# Mutating a minibinder against a Georgenia DUF2384 protein

The starting design is a helical minibinder of 63 residues, and its target is a DUF2384 domain-containing protein from Georgenia, possibly just one domain of it. All structures here are computed, and every verdict on binding comes from a prediction of the interface, not a measurement.

Target: MAVSERWKALIGPFYTSVDLEWWLGLSEQRIRRRVRAGELLAVRDRSGEAHFPVWQFHPDGRVIEGLSDVWRALGERSAVEKARWMRRSRPDLGGRCPVEALAHAHPADVRTIVAMAAADEVTWAQ

Starting design: MTEKEYYEEVKKLLKEKLKEYGVSDSEIEKNAKKVVKLFFIAGNTVEEAVENGVKIFIKRLKK

Co-folded model of the target and the binder:
Amino acid sequence: MAVSERWKALIGPFYTSVDLEWWLGLSEQRIRRRVRAGELLAVRDRSGEAHFPVWQFHPDGRVIEGLSDVWRALGERSAVEKARWMRRSRPDLGGRCPVEALAHAHPADVRTIVAMAAADEVTWAQ
Amino acid sequence: MTEKEYYEEVKKLLKEKLKEYGVSDSEIEKNAKKVVKLFFIAGNTVEEAVENGVKIFIKRLKK
Repeated sequence: MAVSERWKALIGPFYTSVDLEWWLGLSEQRIRRRVRAGELLAVRDRSGEAHFPVWQFHPDGRVIEGLSDVWRALGERSAVEKARWMRRSRPDLGGRCPVEALAHAHPADVRTIVAMAAADEVTWAQ
Repeated sequence: MTEKEYYEEVKKLLKEKLKEYGVSDSEIEKNAKKVVKLFFIAGNTVEEAVENGVKIFIKRLKK
């Protein structure tokens, strides 16, 4: 039973490390390094296994620019809270969610979305 | 479009586009599921999956 895995439905779908190794031609070690550097987003399960939300990637395998900055700006929120924020449709983004906006963003738009994340993080408990 | 229909169309187009690069139908059959896994669950079109799948196969050509 996957009751403890409810976050996968809320954040997913996911790639595994093996998927990314095949897709991107990267070693497991290089993938781990990118995660530590904040260049690649991973969510870990209870066993420590890394799961990579598919929505962070362009179809060509590049991680969406600014996505890691937004994730960091959301501070100490849980991975579920951050994912919901990033995928929630917003009127101030023309109905797009932050992920969609970042995928097509001009550099100035990236900074604005990061600032929105930081501002919302400050008021999160409300 | 069902995942099965997506898979069959992606596989068909990969075979067509990779013929000139010498990628065998057998190699494509072996790995087309991985291409579909990458792109179907992410909501990409068949065209996007094929375009990027071709790049993956070319990079992974064996000598």

The binder sits mainly on its second helix. There, Asn31, Lys34 and Val35 lie against target Trp22, and Lys37 forms a salt bridge with target Asp19. Binder Leu38 touches target Tyr15, Trp22 and Trp23 and makes a backbone hydrogen bond to Tyr15, while binder Phe39 meets target Trp23 and Pro59.

Farther along, binder Ile41 covers target Pro13, Tyr15 and Val54, binder Ala42 also touches Val54, and the binder's loop residue Asn44 reaches target Pro59. From the third helix, Ile56 contacts both target tryptophans and Arg60 rests on Trp22. This design is the current lead until a candidate beats it.

## Asn44→Trp

Would Asn44→Trp make the binder better? Probably not; predicted binding is worse. Asparagine touches only target Pro59, whereas tryptophan also reaches Trp23 and His58. The added contacts do not explain the decline.

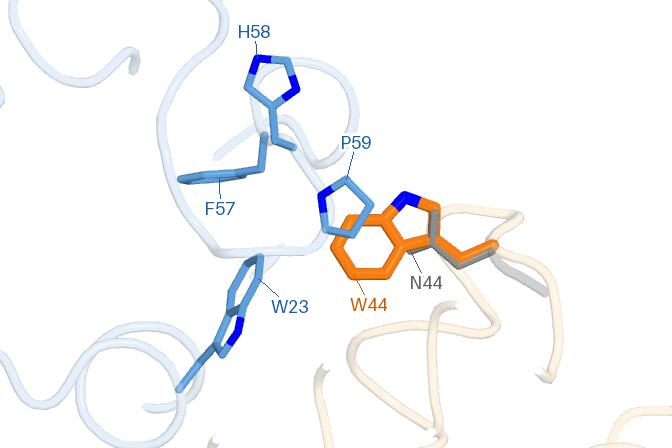
Asn44→Trp near target Trp23, His58 and Pro59, with the old side chain gray, the new one orange and target residues blue. Only one of the repeated predictions is pictured each time, with dashes for its possible hydrogen bonds; a bond that most other predictions lack is treated as absent in the text.

## Phe39→Ser

Should I expect Phe39→Ser to leave binding intact, or change it? Expect a large change for the worse. Phenylalanine lies against target Trp23 and Pro59, but serine keeps no lasting contact. A small polar group probably cannot cover these nonpolar rings.

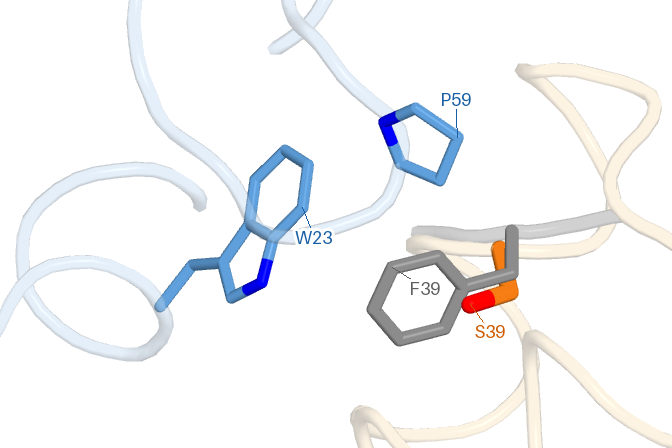
Phe39→Ser beside target Trp23 and Pro59.

## Lys34→Ile/Leu38→Tyr

Does the Lys34→Ile/Leu38→Tyr variant hold on more tightly? Seemingly not; its predicted grip loosens greatly. The mutations replace a contact with target Trp22 and the leucine among target Tyr15, Trp22 and Trp23. No reliable pose emerges, and this candidate alone cannot assign the blame.

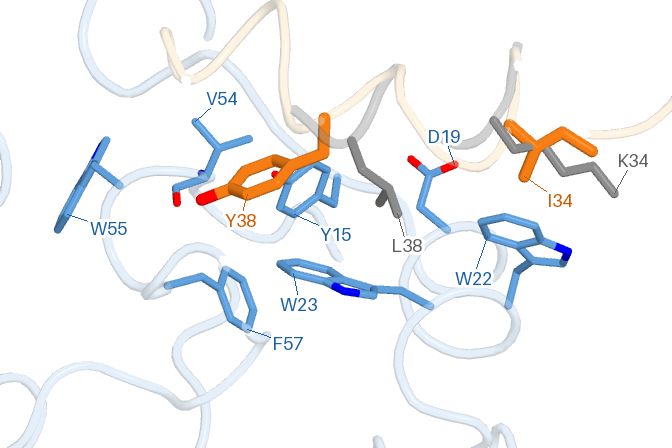
Lys34→Ile/Leu38→Tyr laid onto the earlier design's pose, near target Tyr15, Asp19, Trp22 and Trp23.

## Lys34→Arg/Leu38→Gln

Would Lys34→Arg/Leu38→Gln improve the binder? Probably not; it is predicted to be far worse. Arginine keeps the charge at 34, while glutamine puts a polar amide where leucine meets the target's aromatic rings. That may be costly, but the pose is uncertain and the two effects cannot be separated.

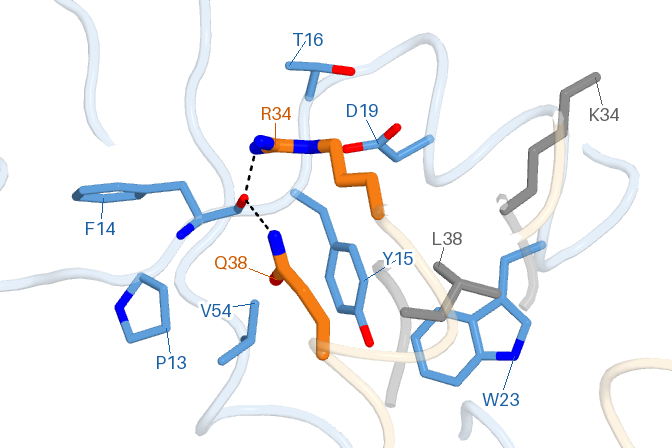
Lys34→Arg/Leu38→Gln with target Tyr15, Asp19 and Trp23.

## Asn31→Tyr

Should I expect Asn31→Tyr to preserve binding, or alter it? Alter it, with a large predicted loss. Tyrosine touches target Trp22 as asparagine does, but binder Ala42 loses target Val54. The larger ring may shift how the helix sits, though the contacts hardly account for so big a drop.

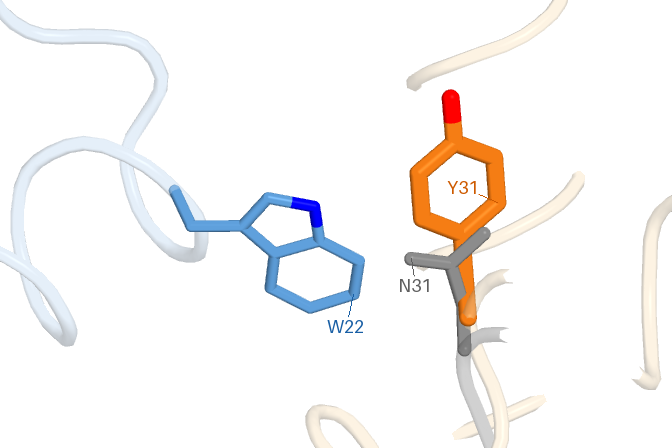
Asn31→Tyr beside target Trp22.

## Ile56→Phe

Does the Ile56→Phe variant grip the target more firmly? Seemingly not; its modelled hold is much weaker. Isoleucine fits against target Trp22 and Trp23, whereas the variant cannot be placed with confidence. Both side chains are hydrophobic, so size or shape is the likelier problem.

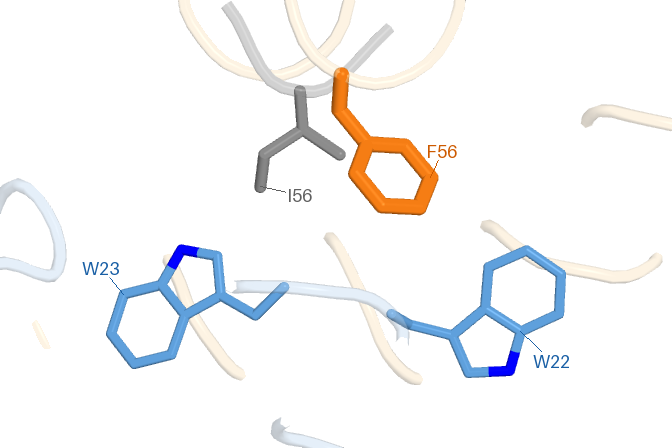
Ile56→Phe beside target Trp22 and Trp23.

## Phe39→Arg

Would Phe39→Arg make a better binder? Probably not; the prediction is far worse, with no dependable pose. Arginine has ample length but brings a charge to the spot against target Trp23 and Pro59. Together with serine, it suggests a need for nonpolar bulk.

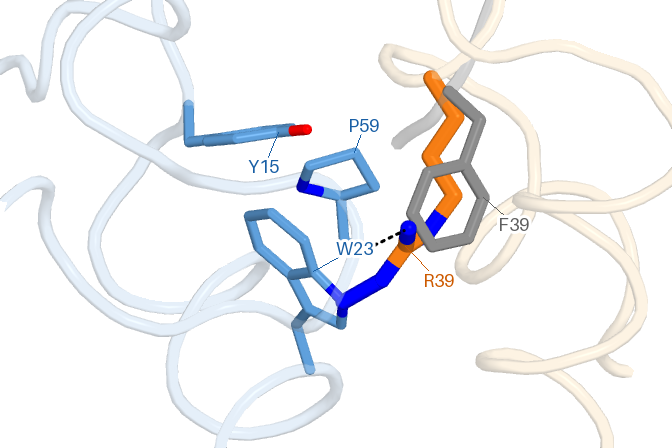
Phe39→Arg near target Tyr15, Trp23 and Pro59.

## Leu38→Tyr

Should I expect Leu38→Tyr alone to leave binding as it is? No, expect it to fall sharply. The model finds no convincing pose, so this mutation is damaging even with binder Lys34 intact. Leucine's space among target Tyr15, Trp22 and Trp23 may be too tight for tyrosine.

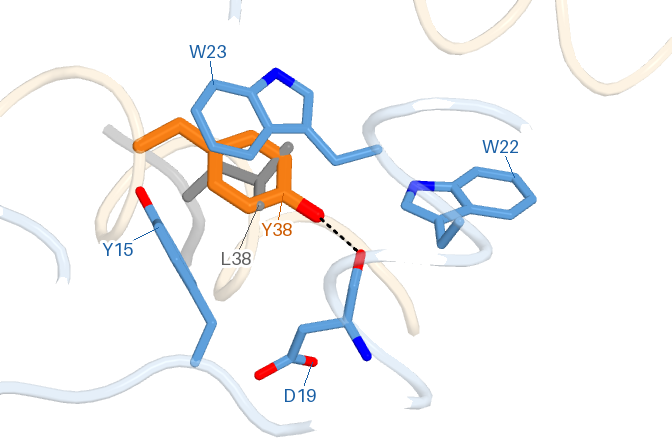
Leu38→Tyr among target Tyr15, Asp19, Trp22 and Trp23.

## Leu38→Asn

Does the Leu38→Asn variant hold on more tightly? Seemingly not; its predicted grip is far looser and its placement unclear. Asparagine is close to leucine in size but polar. The target's aromatic cluster apparently needs both the right size and a hydrocarbon surface.

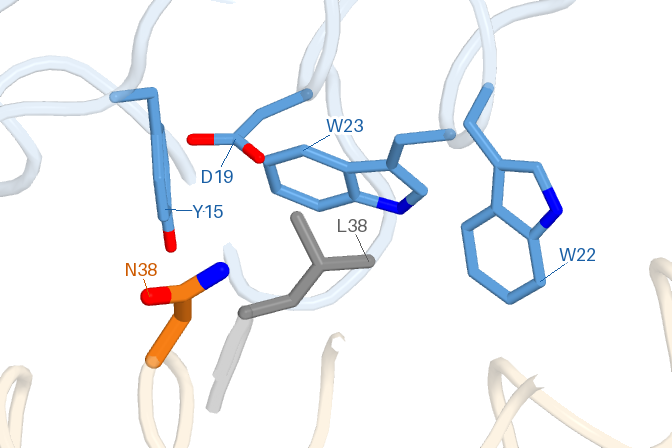
Leu38→Asn laid onto the earlier design's pose, among target Tyr15, Asp19, Trp22 and Trp23.

## Lys59→Arg

Would Lys59→Arg make the binder better? Probably, yes; predicted binding improves, and this candidate becomes the current lead. Lysine, on the third helix, has no stable contact with the target. Arginine hydrogen-bonds to the backbone of target Trp22 and Trp23 and rests against Gly25, while binder Asn52 gains contact with Trp23.

The charge is unchanged, so the benefit plausibly comes from arginine's reach and its several hydrogen-bond donors, which suit the free carbonyls where a target helix ends.

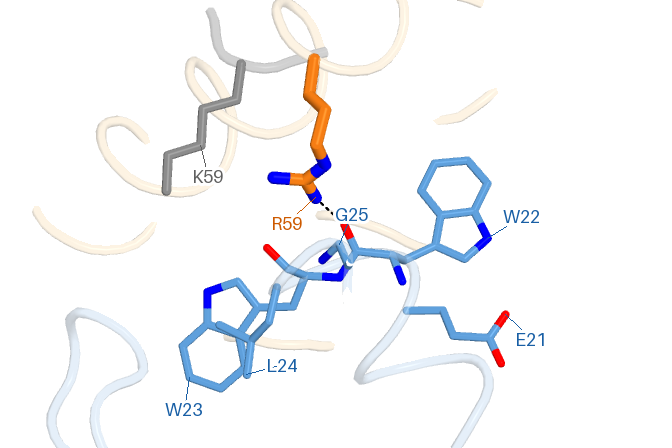
Lys59→Arg beside target Trp22, Trp23, Leu24 and Gly25.

## Ala42→Phe/Arg60→His

Should I expect Ala42→Phe/Arg60→His to maintain binding, or change it? Expect it to become much worse than the current lead's. A large ring replaces the alanine that began beside target Val54, and a shorter side chain replaces the arginine on target Trp22. Crowding at 42 is plausible, but neither mutation is tested alone and no trustworthy pose results.

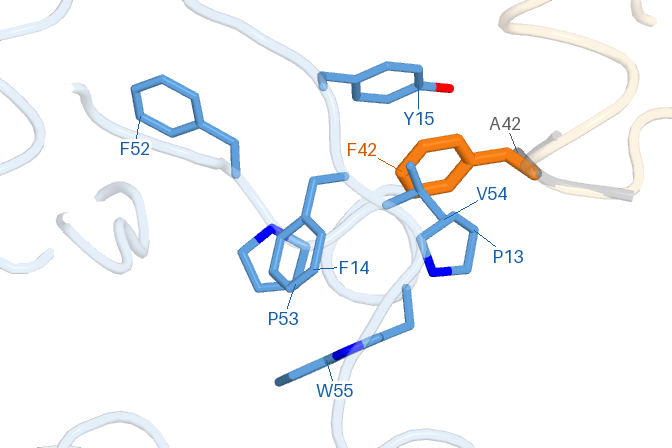
Ala42→Phe laid onto the earlier design's pose, near target Pro13, Tyr15 and Val54.

## Lys34→Ile/Glu48→Ile

Does the Lys34→Ile/Glu48→Ile variant bind more tightly? Seemingly not; its predicted grip stays similar, and the current lead stands. The isoleucines keep their predecessors' contacts, 34 with target Trp22 and 48 with target Pro59, so neither contact seems to require a charge.

Elsewhere, gains and losses may cancel. Binder Asn31 gains a hydrogen bond to target Trp22, and binder Lys37 regains a salt bridge to target Asp19 that the current lead lacks. Binder Leu38, Asn44 and Asn52 lose contact with target Asp19, Pro59 and Trp23, respectively.

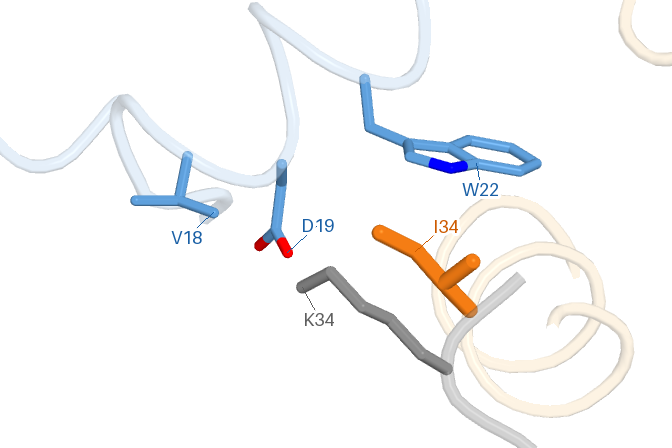
Lys34→Ile near target Val18, Asp19 and Trp22.

## Phe39→Met

Would Phe39→Met improve the binder? Probably not; it looks worse in the prediction. Methionine keeps phenylalanine's contact with target Trp23, but a flexible chain likely matches that flat surface less well than a ring does.

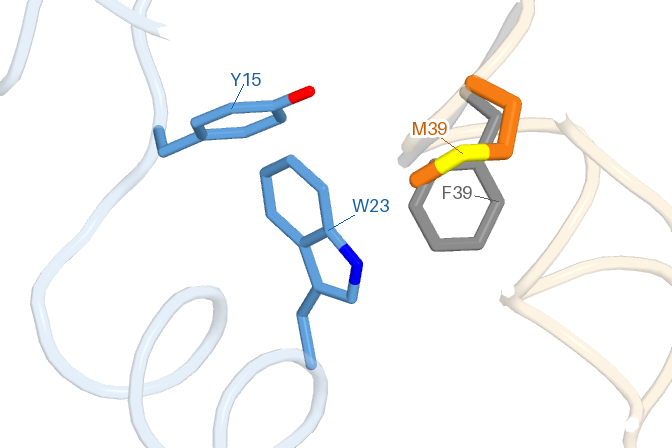
Phe39→Met beside target Tyr15 and Trp23.

## Phe39→Val/Asn52→Phe

Should I expect Phe39→Val/Asn52→Phe to leave binding intact? No, the predicted loss is large, and the pose is unresolved. In the current lead both residues touch target Trp23, and Asn52 also hydrogen-bonds to the backbone of target Pro59. Valine offers less surface and phenylalanine's side chain cannot form that bond, so either could be responsible.

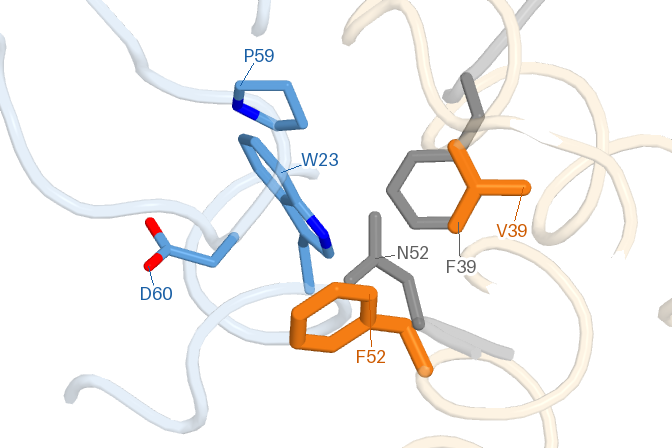
Phe39→Val/Asn52→Phe near target Trp23, Pro59 and Asp60.

## Arg60→Ile

Does the Arg60→Ile variant hold the target more firmly? Seemingly not; its modelled grip is about the same, so the mutation is not kept. Arginine lies against target Trp22, which isoleucine only grazes. That contact probably contributes little.

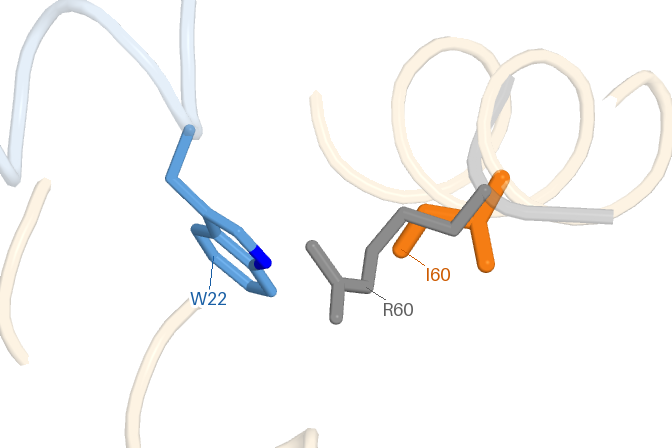
Arg60→Ile beside target Trp22.

## Lys37→Arg/Glu48→Gln

Would Lys37→Arg/Glu48→Gln make the binder better? Probably, yes; predicted binding improves, making this the current lead. Lys37 has no persistent contact in the preceding lead, whereas arginine forms a salt bridge with target Asp19. Glutamine keeps glutamate's contact with target Pro59 while shedding a negative charge near target Asp60. Either mutation could help, so the credit belongs to the pair.

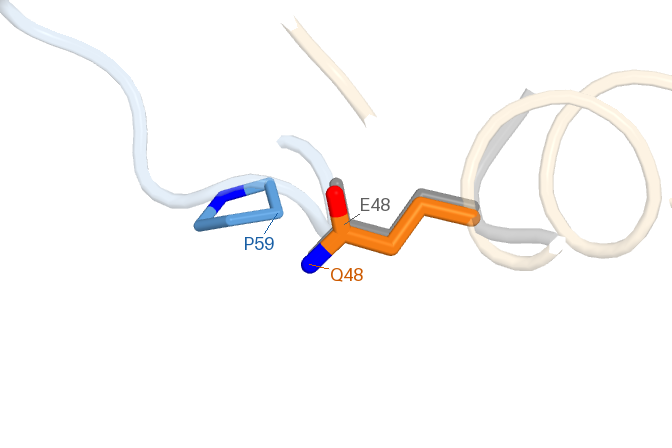
The Glu48→Gln mutation beside target Pro59.

## Asn44→Trp with Lys37→Arg/Glu48→Gln/Lys59→Arg in place

Should I expect Asn44→Trp to preserve binding in this setting, or change it? Change it, for the worse, the prediction says. Asparagine only brushes target Pro59, while tryptophan lies against both Pro59 and Trp23. Binder Ala42 also gains contact with target Val54, and binder Asn52 a hydrogen bond to target Trp23. Once again, the extra contacts leave the decline unexplained.

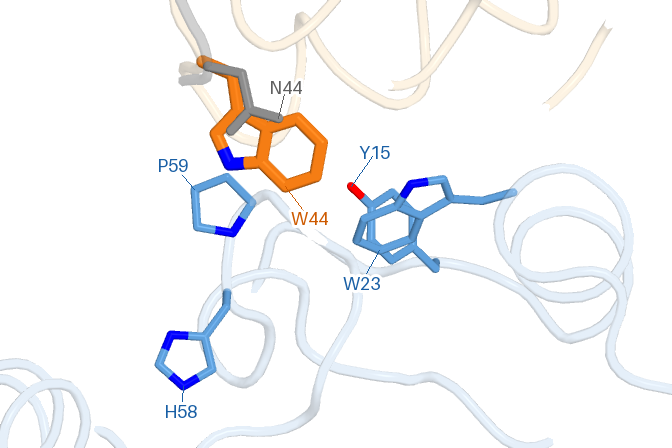
Asn44→Trp near target Tyr15, Trp23, His58 and Pro59.

## What this target wants from a binder

The best design carries Lys37→Arg/Glu48→Gln/Lys59→Arg. It is predicted to bind far better than the starting design, with a confidently modelled interface.

Final design: MTEKEYYEEVKKLLKEKLKEYGVSDSEIEKNAKKVVRLFFIAGNTVEQAVENGVKIFIRRLKK

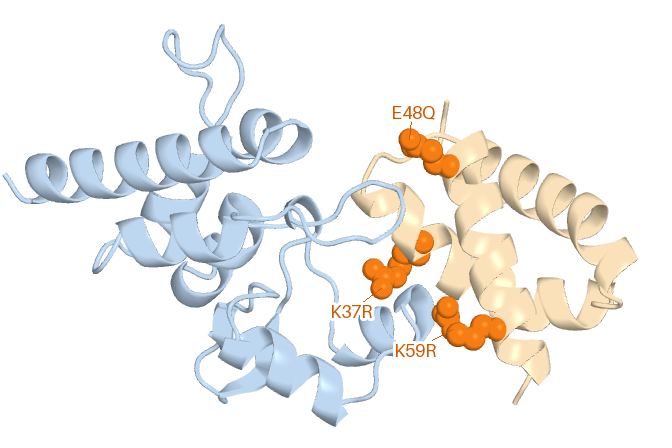
The final complex, with the target pale blue, the binder pale orange and the side chains that differ from the start as orange spheres.

The predictions favor a closely fitted hydrophobic core against target Tyr15, Trp22 and Trp23, with leucine at binder position 38, phenylalanine at 39 and isoleucine at 56. Binder Val35 and Ile41 extend this surface, though neither is varied here.

Around that core, they favor polar side chains with specific partners. Binder Arg59 bonds to the backbone of target Trp22 and Trp23, and binder Asn52 to that of target Pro59. Binder Arg37, bridging to target Asp19, is favored together with Gln48. Binder positions 34 and 48, changed together, tolerate isoleucine, as does 60.

The predictions argue against polar or charged replacements at binder positions 38 and 39, and against larger aromatic residues at 31, 38, 44 and 56, even where a ring adds contacts.